The target was a polyketide cyclase/dehydrase/lipid transport protein from Actinophytocola, or possibly one domain of it.

Target sequence: MSQYEIRLASSRDAARVHAALCRVEDVPAHAPDVLSVSRDGDTSSWVLSFRGHPVRWTQRDHHDGLRGEFNQVDGDFVALSGEWAVEPDGEGSTVAYRLSVRTSVPHLAGAIEPMVARALSRAALSVAGPVRVLAGAAVLADPVLSGRS

Starting antibody Fv, with VH and VL each numbered sequentially: VH: DVQLQESGPSLVKPSQTLSLTCSVTGDSITFMSGSWIRKFPGNRLEYMGYVTFLGRLNYNPSLKSRISITRDTSKNQYYLDLNSVTTEDTATYYCANGFYDYWGQGTLVTVSA VL: DIVLTQSPATLSVTPGNSVSLSCRASQSVSDELHWYQQKSHESPRLLIKFASMLESGIPSRFSGSGSGTDFTLSINSVETEDFGMYFCQQSLKLPYTFGGGTKLEIK

Folding the sequences together gives this model.
Amino acid sequence: MSQYEIRLASSRDAARVHAALCRVEDVPAHAPDVLSVSRDGDTSSWVLSFRGHPVRWTQRDHHDGLRGEFNQVDGDFVALSGEWAVEPDGEGSTVAYRLSVRTSVPHLAGAIEPMVARALSRAALSVAGPVRVLAGAAVLADPVLSGRS
Amino acid sequence: DVQLQESGPSLVKPSQTLSLTCSVTGDSITFMSGSWIRKFPGNRLEYMGYVTFLGRLNYNPSLKSRISITRDTSKNQYYLDLNSVTTEDTATYYCANGFYDYWGQGTLVTVSA
Amino acid sequence: DIVLTQSPATLSVTPGNSVSLSCRASQSVSDELHWYQQKSHESPRLLIKFASMLESGIPSRFSGSGSGTDFTLSINSVETEDFGMYFCQQSLKLPYTFGGGTKLEIK
């Protein structure tokens, strides 16, 4: 199980950032590689275009206070889960985001899981608006620009 | 620039296993998902199954006791095995990538005594 | 399984006229409805994905609309190269399913 942690700062207040992160159906408007998010009650079904190929899953979302958590209930991962928390910071806020992912290609896990985690975390956090990275910048690094794939 | 091509027998006897290969050129299947689709006489298309680059297999439940889809990234190929065929399995078989924007040319397989 | 019903089964049109092809799903497929063209002796060709996203290289006379259960493929000013079969396909719920097709033919 690969785990990834990211911390961000936002000039927007915690309630606004939290509300944005809860509206997962808005992700396609902010992350072009997410082609669809379909909500049905407390679940959401996602289609991510990763290098022109689909990654599909359905997750259960739970939002409480300034926190959120999600876990795959069916999809392309062996396991997928995450959590995020928004804390007030002056007039703005900070976001702590954590993602755990495992795939069923053990020979390729070291290459595939970091790349997919970057795509997932960029997509999930895209709705938060402008942010400054406080920690975990390597997860968000562009593999094309950095020469990593 | 990605190209897919099906290969295998054009004639299979009832009760045998139909085995097809999808050869991919122009890119590595390491980060691709591959699907098998068949078209029956009368223009009916049927999804058979897929394998994703994340390792997930999914089969059409109507076929799941008879179907196996595998891949070999070193040969850049996908494989379809369909066991215990009958004349009702006569169809043109296609492989396609994950969003179906690239399809093979198709291969007609006739199941006949 | 989600049943996709295409209508009409056959549509005769004079080149230059516009047409609309219908696909109805037995339950909501959200926006996960895709359109394919298949000409005689050719493989299917993706035209539209996710209801309205025109695939690269497809002429702009093709467009798609709809969500949920009702979807439409429109062809503005049909050309002779457009005759053939058109299929819809859903990818929201496994197993993925195809419609029975609409044959577009010269009037």

All structures and binding effects described here were computed rather than measured.

The first step was VH F53N, in CDR-H2, where the phenylalanine had rested against target strand residues F50 and V55. Under this mutation, the interface was predicted to become far weaker. No reliable binding pose emerged, probably because a small, polar amide could not cover these hydrophobic side chains as the ring had.

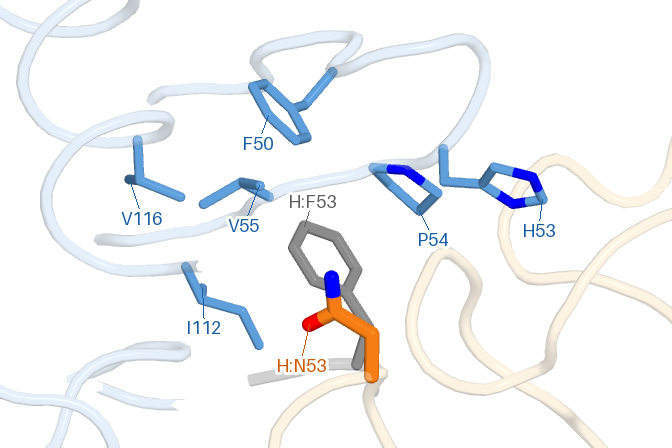
VH F53N laid onto the earlier design's pose near target F50, V55 and I112, with the old side chain gray, the new one orange and target residues blue. The close-ups each come from a single predicted structure, whose polar contacts are dashed; the text counts only contacts that most of the models share.

The second step combined VH F99H + VL E32T. VH F99, in CDR-H3, had contacted target L35, V47, S49, G52, H53 and P54, while VL E32, in CDR-L1, had formed a salt bridge with target R56. The pair was a heavy loser for predicted binding, and the model could not place the antibody with confidence. Either a more polar ring or the missing charge could have been responsible.

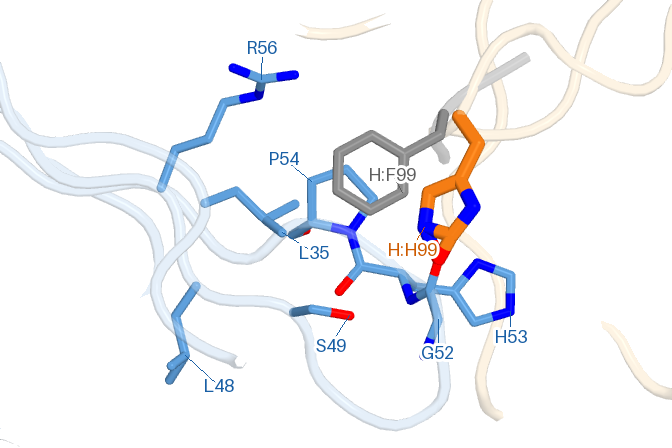
VH F99H beside target L35, S49, G52, H53 and P54.

Next, VH F99Q altered only the ring lying across target L35, V47 and P54. With this mutation included, the binder was expected to fall far short of the parent sequence. Again there was no dependable pose, suggesting that a flexible, polar side chain was a poor substitute for a flat, nonpolar one.

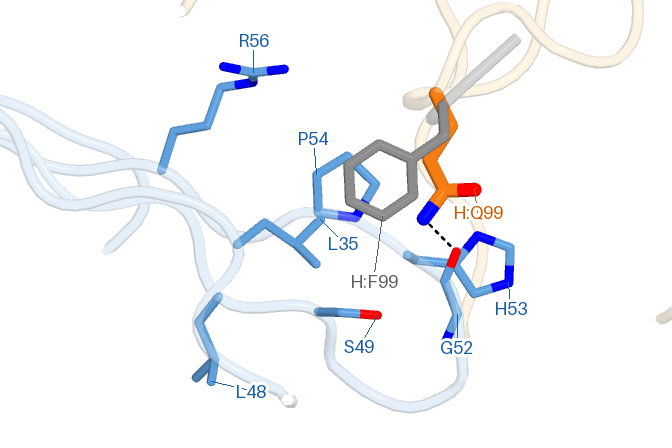
VH F99Q beside target L35, S49, G52, H53 and P54.

VH F31Y added a hydroxyl to a CDR-H1 ring that had packed against target F50 and the helix residues I112 and M115. Incorporating it raised predicted affinity, and the variant became the parent sequence. The tyrosine kept target F50 and I112 but exchanged M115 for R51. Meanwhile, VH L54 reached target I112 and lost its backbone hydrogen bond with target S104. The hydroxyl may have suited the polar edge of this patch, although the neighbouring shifts left the cause uncertain.

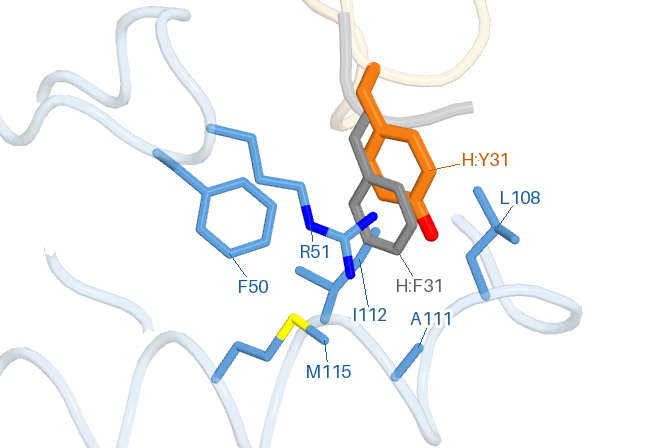
VH F31Y among target F50, R51, I112 and M115.

VH F99Y made the same substitution at the CDR-H3 ring spanning target L35, V47, S49 and G52 to P54. There was reason to expect much weaker binding, and the mutation was dropped. The tyrosine retained the other contacts but lost target V47 and S49. The site apparently accommodated a hydroxyl poorly, even on an otherwise identical ring.

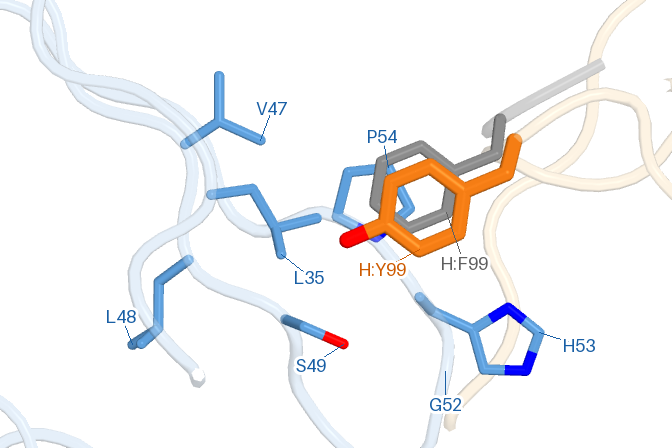
VH F99Y with target L35, V47, S49, H53 and P54.

VL F50T replaced the CDR-L2 phenylalanine that had covered target strand residues L35, S36 and V47. The prediction placed it far below the parent sequence. No credible pose remained, and threonine was presumably too short and polar to shield the leucine and valine.

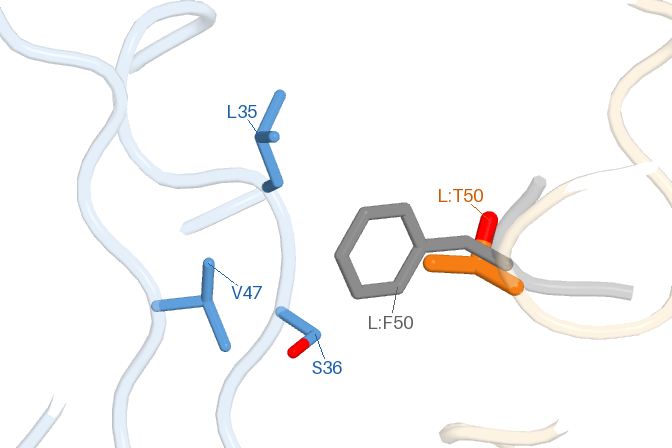
VL F50T facing target L35, S36 and V47.

The following step joined VL E32Q + VL M53R. The glutamate had paired with target R56, whereas the CDR-L2 methionine had only grazed target L35. Under these mutations, the modelled interface became stronger, and both were carried forward. VL Q32 lay in light contact with target S36, S38, V47 and R56, while VL R53 packed against target L35 and hydrogen-bonded to its backbone. VH L54 also recovered its bond with target S104 and left I112, and VH Y31 lost contact with target F50. The arginine's reach to an exposed strand backbone offered a plausible explanation, but neither mutation was tested alone. The salt bridge was at least dispensable in this combination.

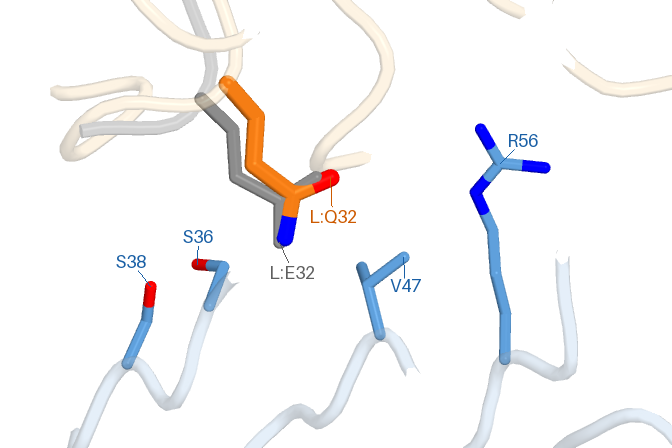
VL E32Q near target S36, S38, V47 and R56.

VH Y50F removed the hydroxyl from a CDR-H2 tyrosine that had just brushed target loop residue D76. It was a winner for predicted binding and entered the parent sequence. The phenylalanine made no persistent contact with the target, although VL S91 gained a hydrogen bond to target R56. Any benefit was therefore probably indirect, perhaps a small adjustment of the surrounding loops.

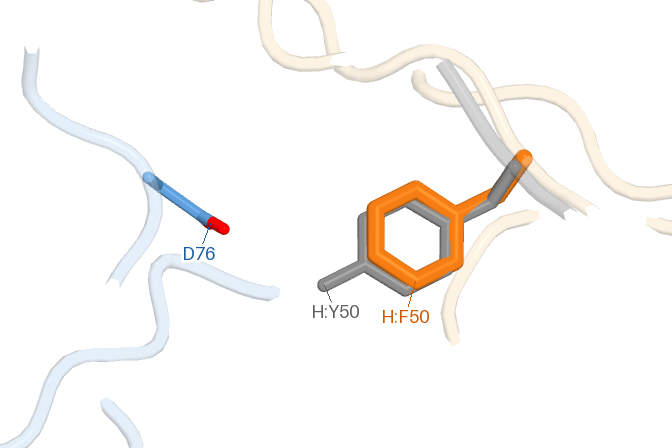
VH Y50F near target D76.

VH F99G deleted the side chain that had stretched from target L35 and V47 to H53 and P54. With glycine in place, the binder was predicted to underperform the parent sequence. Only a marginal contact with target P54 survived. The penalty was nevertheless milder than in the earlier steps with glutamine or tyrosine, which suggested that an empty site cost less than an ill-fitting polar group.

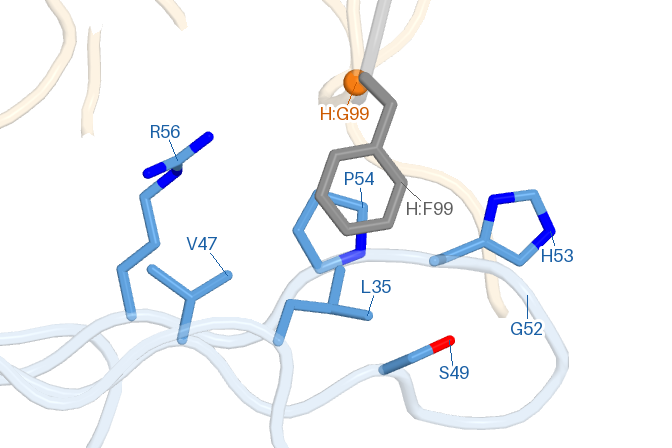
VH F99G with target L35, V47, H53 and P54.

VH G55E introduced a charge where a CDR-H2 glycine had skimmed target loop residues S104 and V105. Incorporating it left predicted affinity essentially unchanged, and it was not retained. The glutamate engaged those residues no more closely. VH T30 and Y31 gained packing against target L108, and VH Y31 exchanged target M115 for F50, while VH L54 lost its contact with target V55 and its bond with S104. These gains and losses may have cancelled.

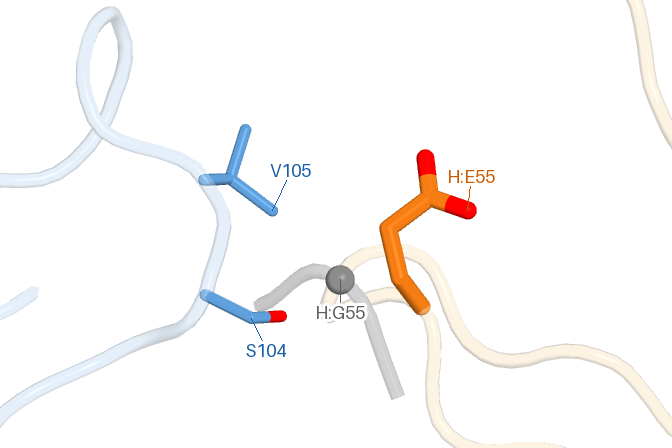
VH G55E beside target S104 and V105.

VH Y31F reverted the tyrosine, which by then rested on target I112 and M115. There was reason to expect neither stronger nor weaker binding, so the tyrosine stayed. The phenylalanine packed only against target I112, and VL S91 and Y96 lost their hydrogen bonds to target R56. The contacts did not explain the tie, but the earlier advantage of tyrosine appeared to depend on the surrounding sequence.

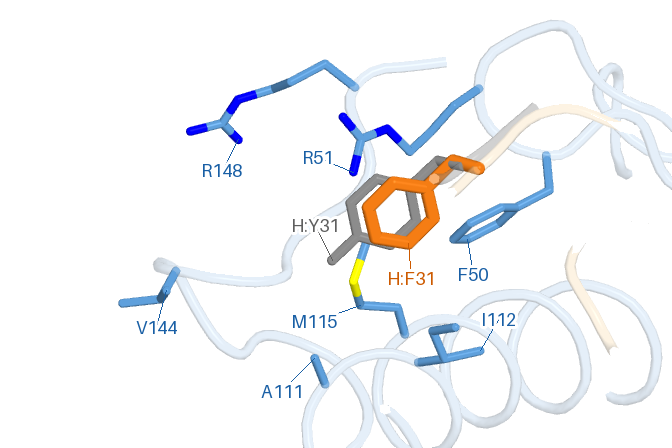
VH Y31F near target F50, R51, I112 and M115.

VL L92V shortened a CDR-L3 leucine that had made only glancing contact with target S45. The prediction placed it below the parent sequence. The valine lightly touched target S38 and S45. Farther away, VH Y31 gained target F50 and VH L54 gained I112, but VH L54 lost its bond with target S104 and VH F99 lost S49. Branching closer to the backbone may have shifted the loop and, with it, the pose.

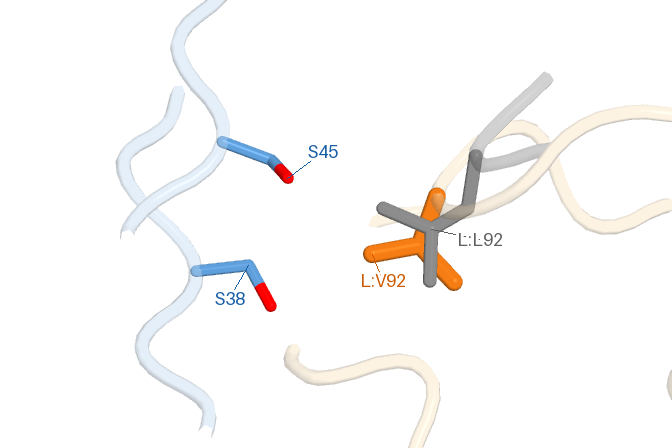
VL L92V beside target S38 and S45.

Another step paired VH G98K + VL R53I. The CDR-H3 glycine had sat at the fringe of target P54 and R56, and the arginine had packed against and hydrogen-bonded to target L35. Under these mutations, the interface was predicted to become far weaker, and no trustworthy pose was found. Lysine may have crowded VH F99 or been repelled by target R56, while isoleucine could not donate a side-chain hydrogen bond. Their contributions could not be separated.

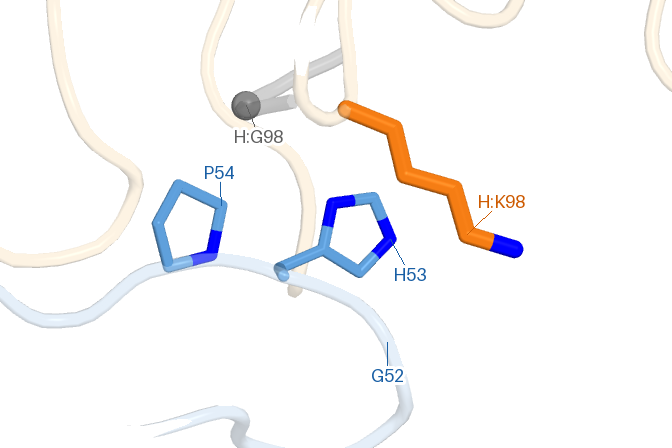
VH G98K near target G52, H53 and P54.

VH M32H exchanged a CDR-H1 methionine that had leaned on target H53. It was neutral for predicted binding and was not adopted. The histidine kept that contact, and VH S33 gained a backbone hydrogen bond to the same residue. Either side chain seemed able to supply the packing, and the added bond brought no evident benefit.

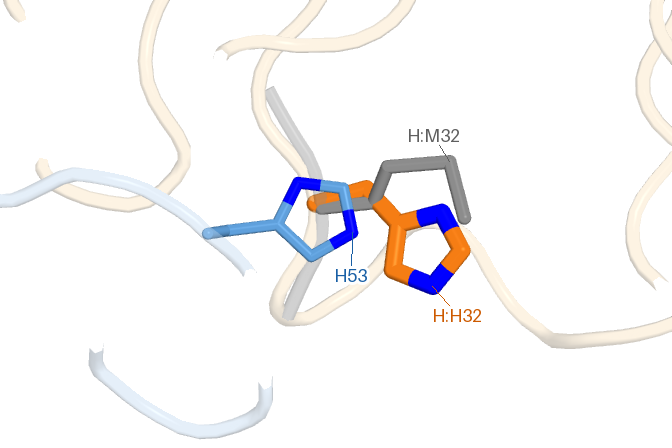
VH M32H against target H53.

VH T30M lengthened a CDR-H1 residue that had scarcely reached target loop residue L108. With it included, the binder was expected to track the parent sequence closely, and threonine was kept. The methionine did pack against target L108, but this peripheral contact may have been too exposed to repay the ordering of a flexible side chain.

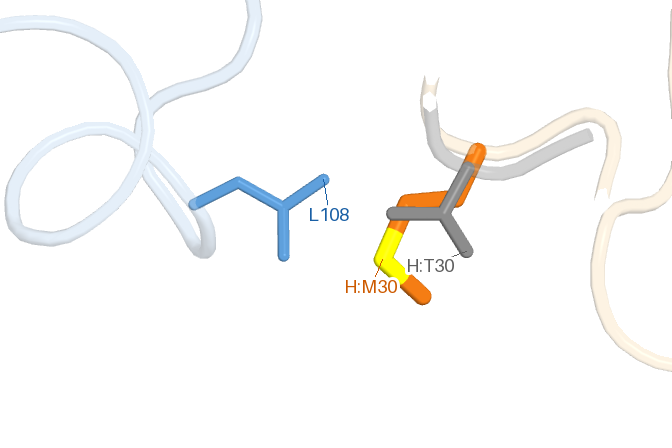
VH T30M beside target L108.

The best design carried VH F31Y + VH Y50F + VL E32Q + VL M53R. It was predicted to bind far better than the starting Fv, with a confidently modelled interface.

Final sequence: VH: DVQLQESGPSLVKPSQTLSLTCSVTGDSITYMSGSWIRKFPGNRLEYMGFVTFLGRLNYNPSLKSRISITRDTSKNQYYLDLNSVTTEDTATYYCANGFYDYWGQGTLVTVSA VL: DIVLTQSPATLSVTPGNSVSLSCRASQSVSDQLHWYQQKSHESPRLLIKFASRLESGIPSRFSGSGSGTDFTLSINSVETEDFGMYFCQQSLKLPYTFGGGTKLEIK

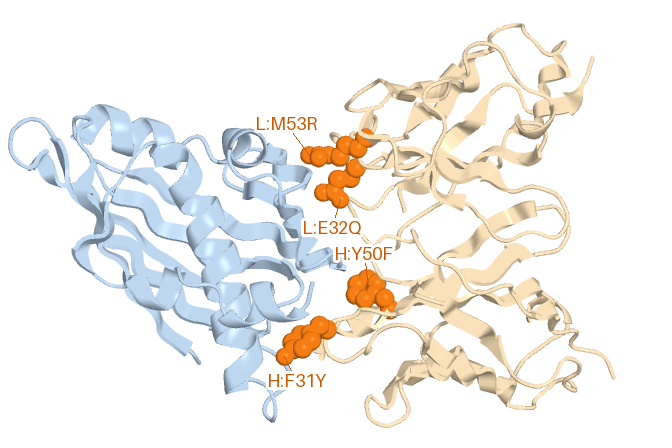
The final complex, with the target pale blue, the binder pale orange and the side chains that differ from the start shown as orange spheres.

Overall, the predictions favored three phenylalanines against the target's strands: VH F99 over L35, V47 and P54, VH F53 over F50 and V55, and VL F50 over L35, S36 and V47. Every replacement tried at these positions reduced predicted binding, even tyrosine at VH 99. The target helix at I112 and M115 accepted either aromatic residue tried at VH 31.

Polar contacts surrounded this core in the final model. Target R56 was hydrogen-bonded by VL Q32, S91 and Y96, and the target L35 backbone by VL R53, with the glutamine and arginine supported only as a pair. VH R56 formed salt bridges with target D74 and D76, VH L54 packed against target V55 and F77, and VL S30 and D31 bonded to target S38 and S36, although these four binder positions were never varied. The predictions also favored phenylalanine over tyrosine at VH 50 and leucine over valine at VL 92, and disfavored VH G98K + VL R53I. The substitutions at VH 30, 32 and 55 offered no predicted gain, even where they added contacts.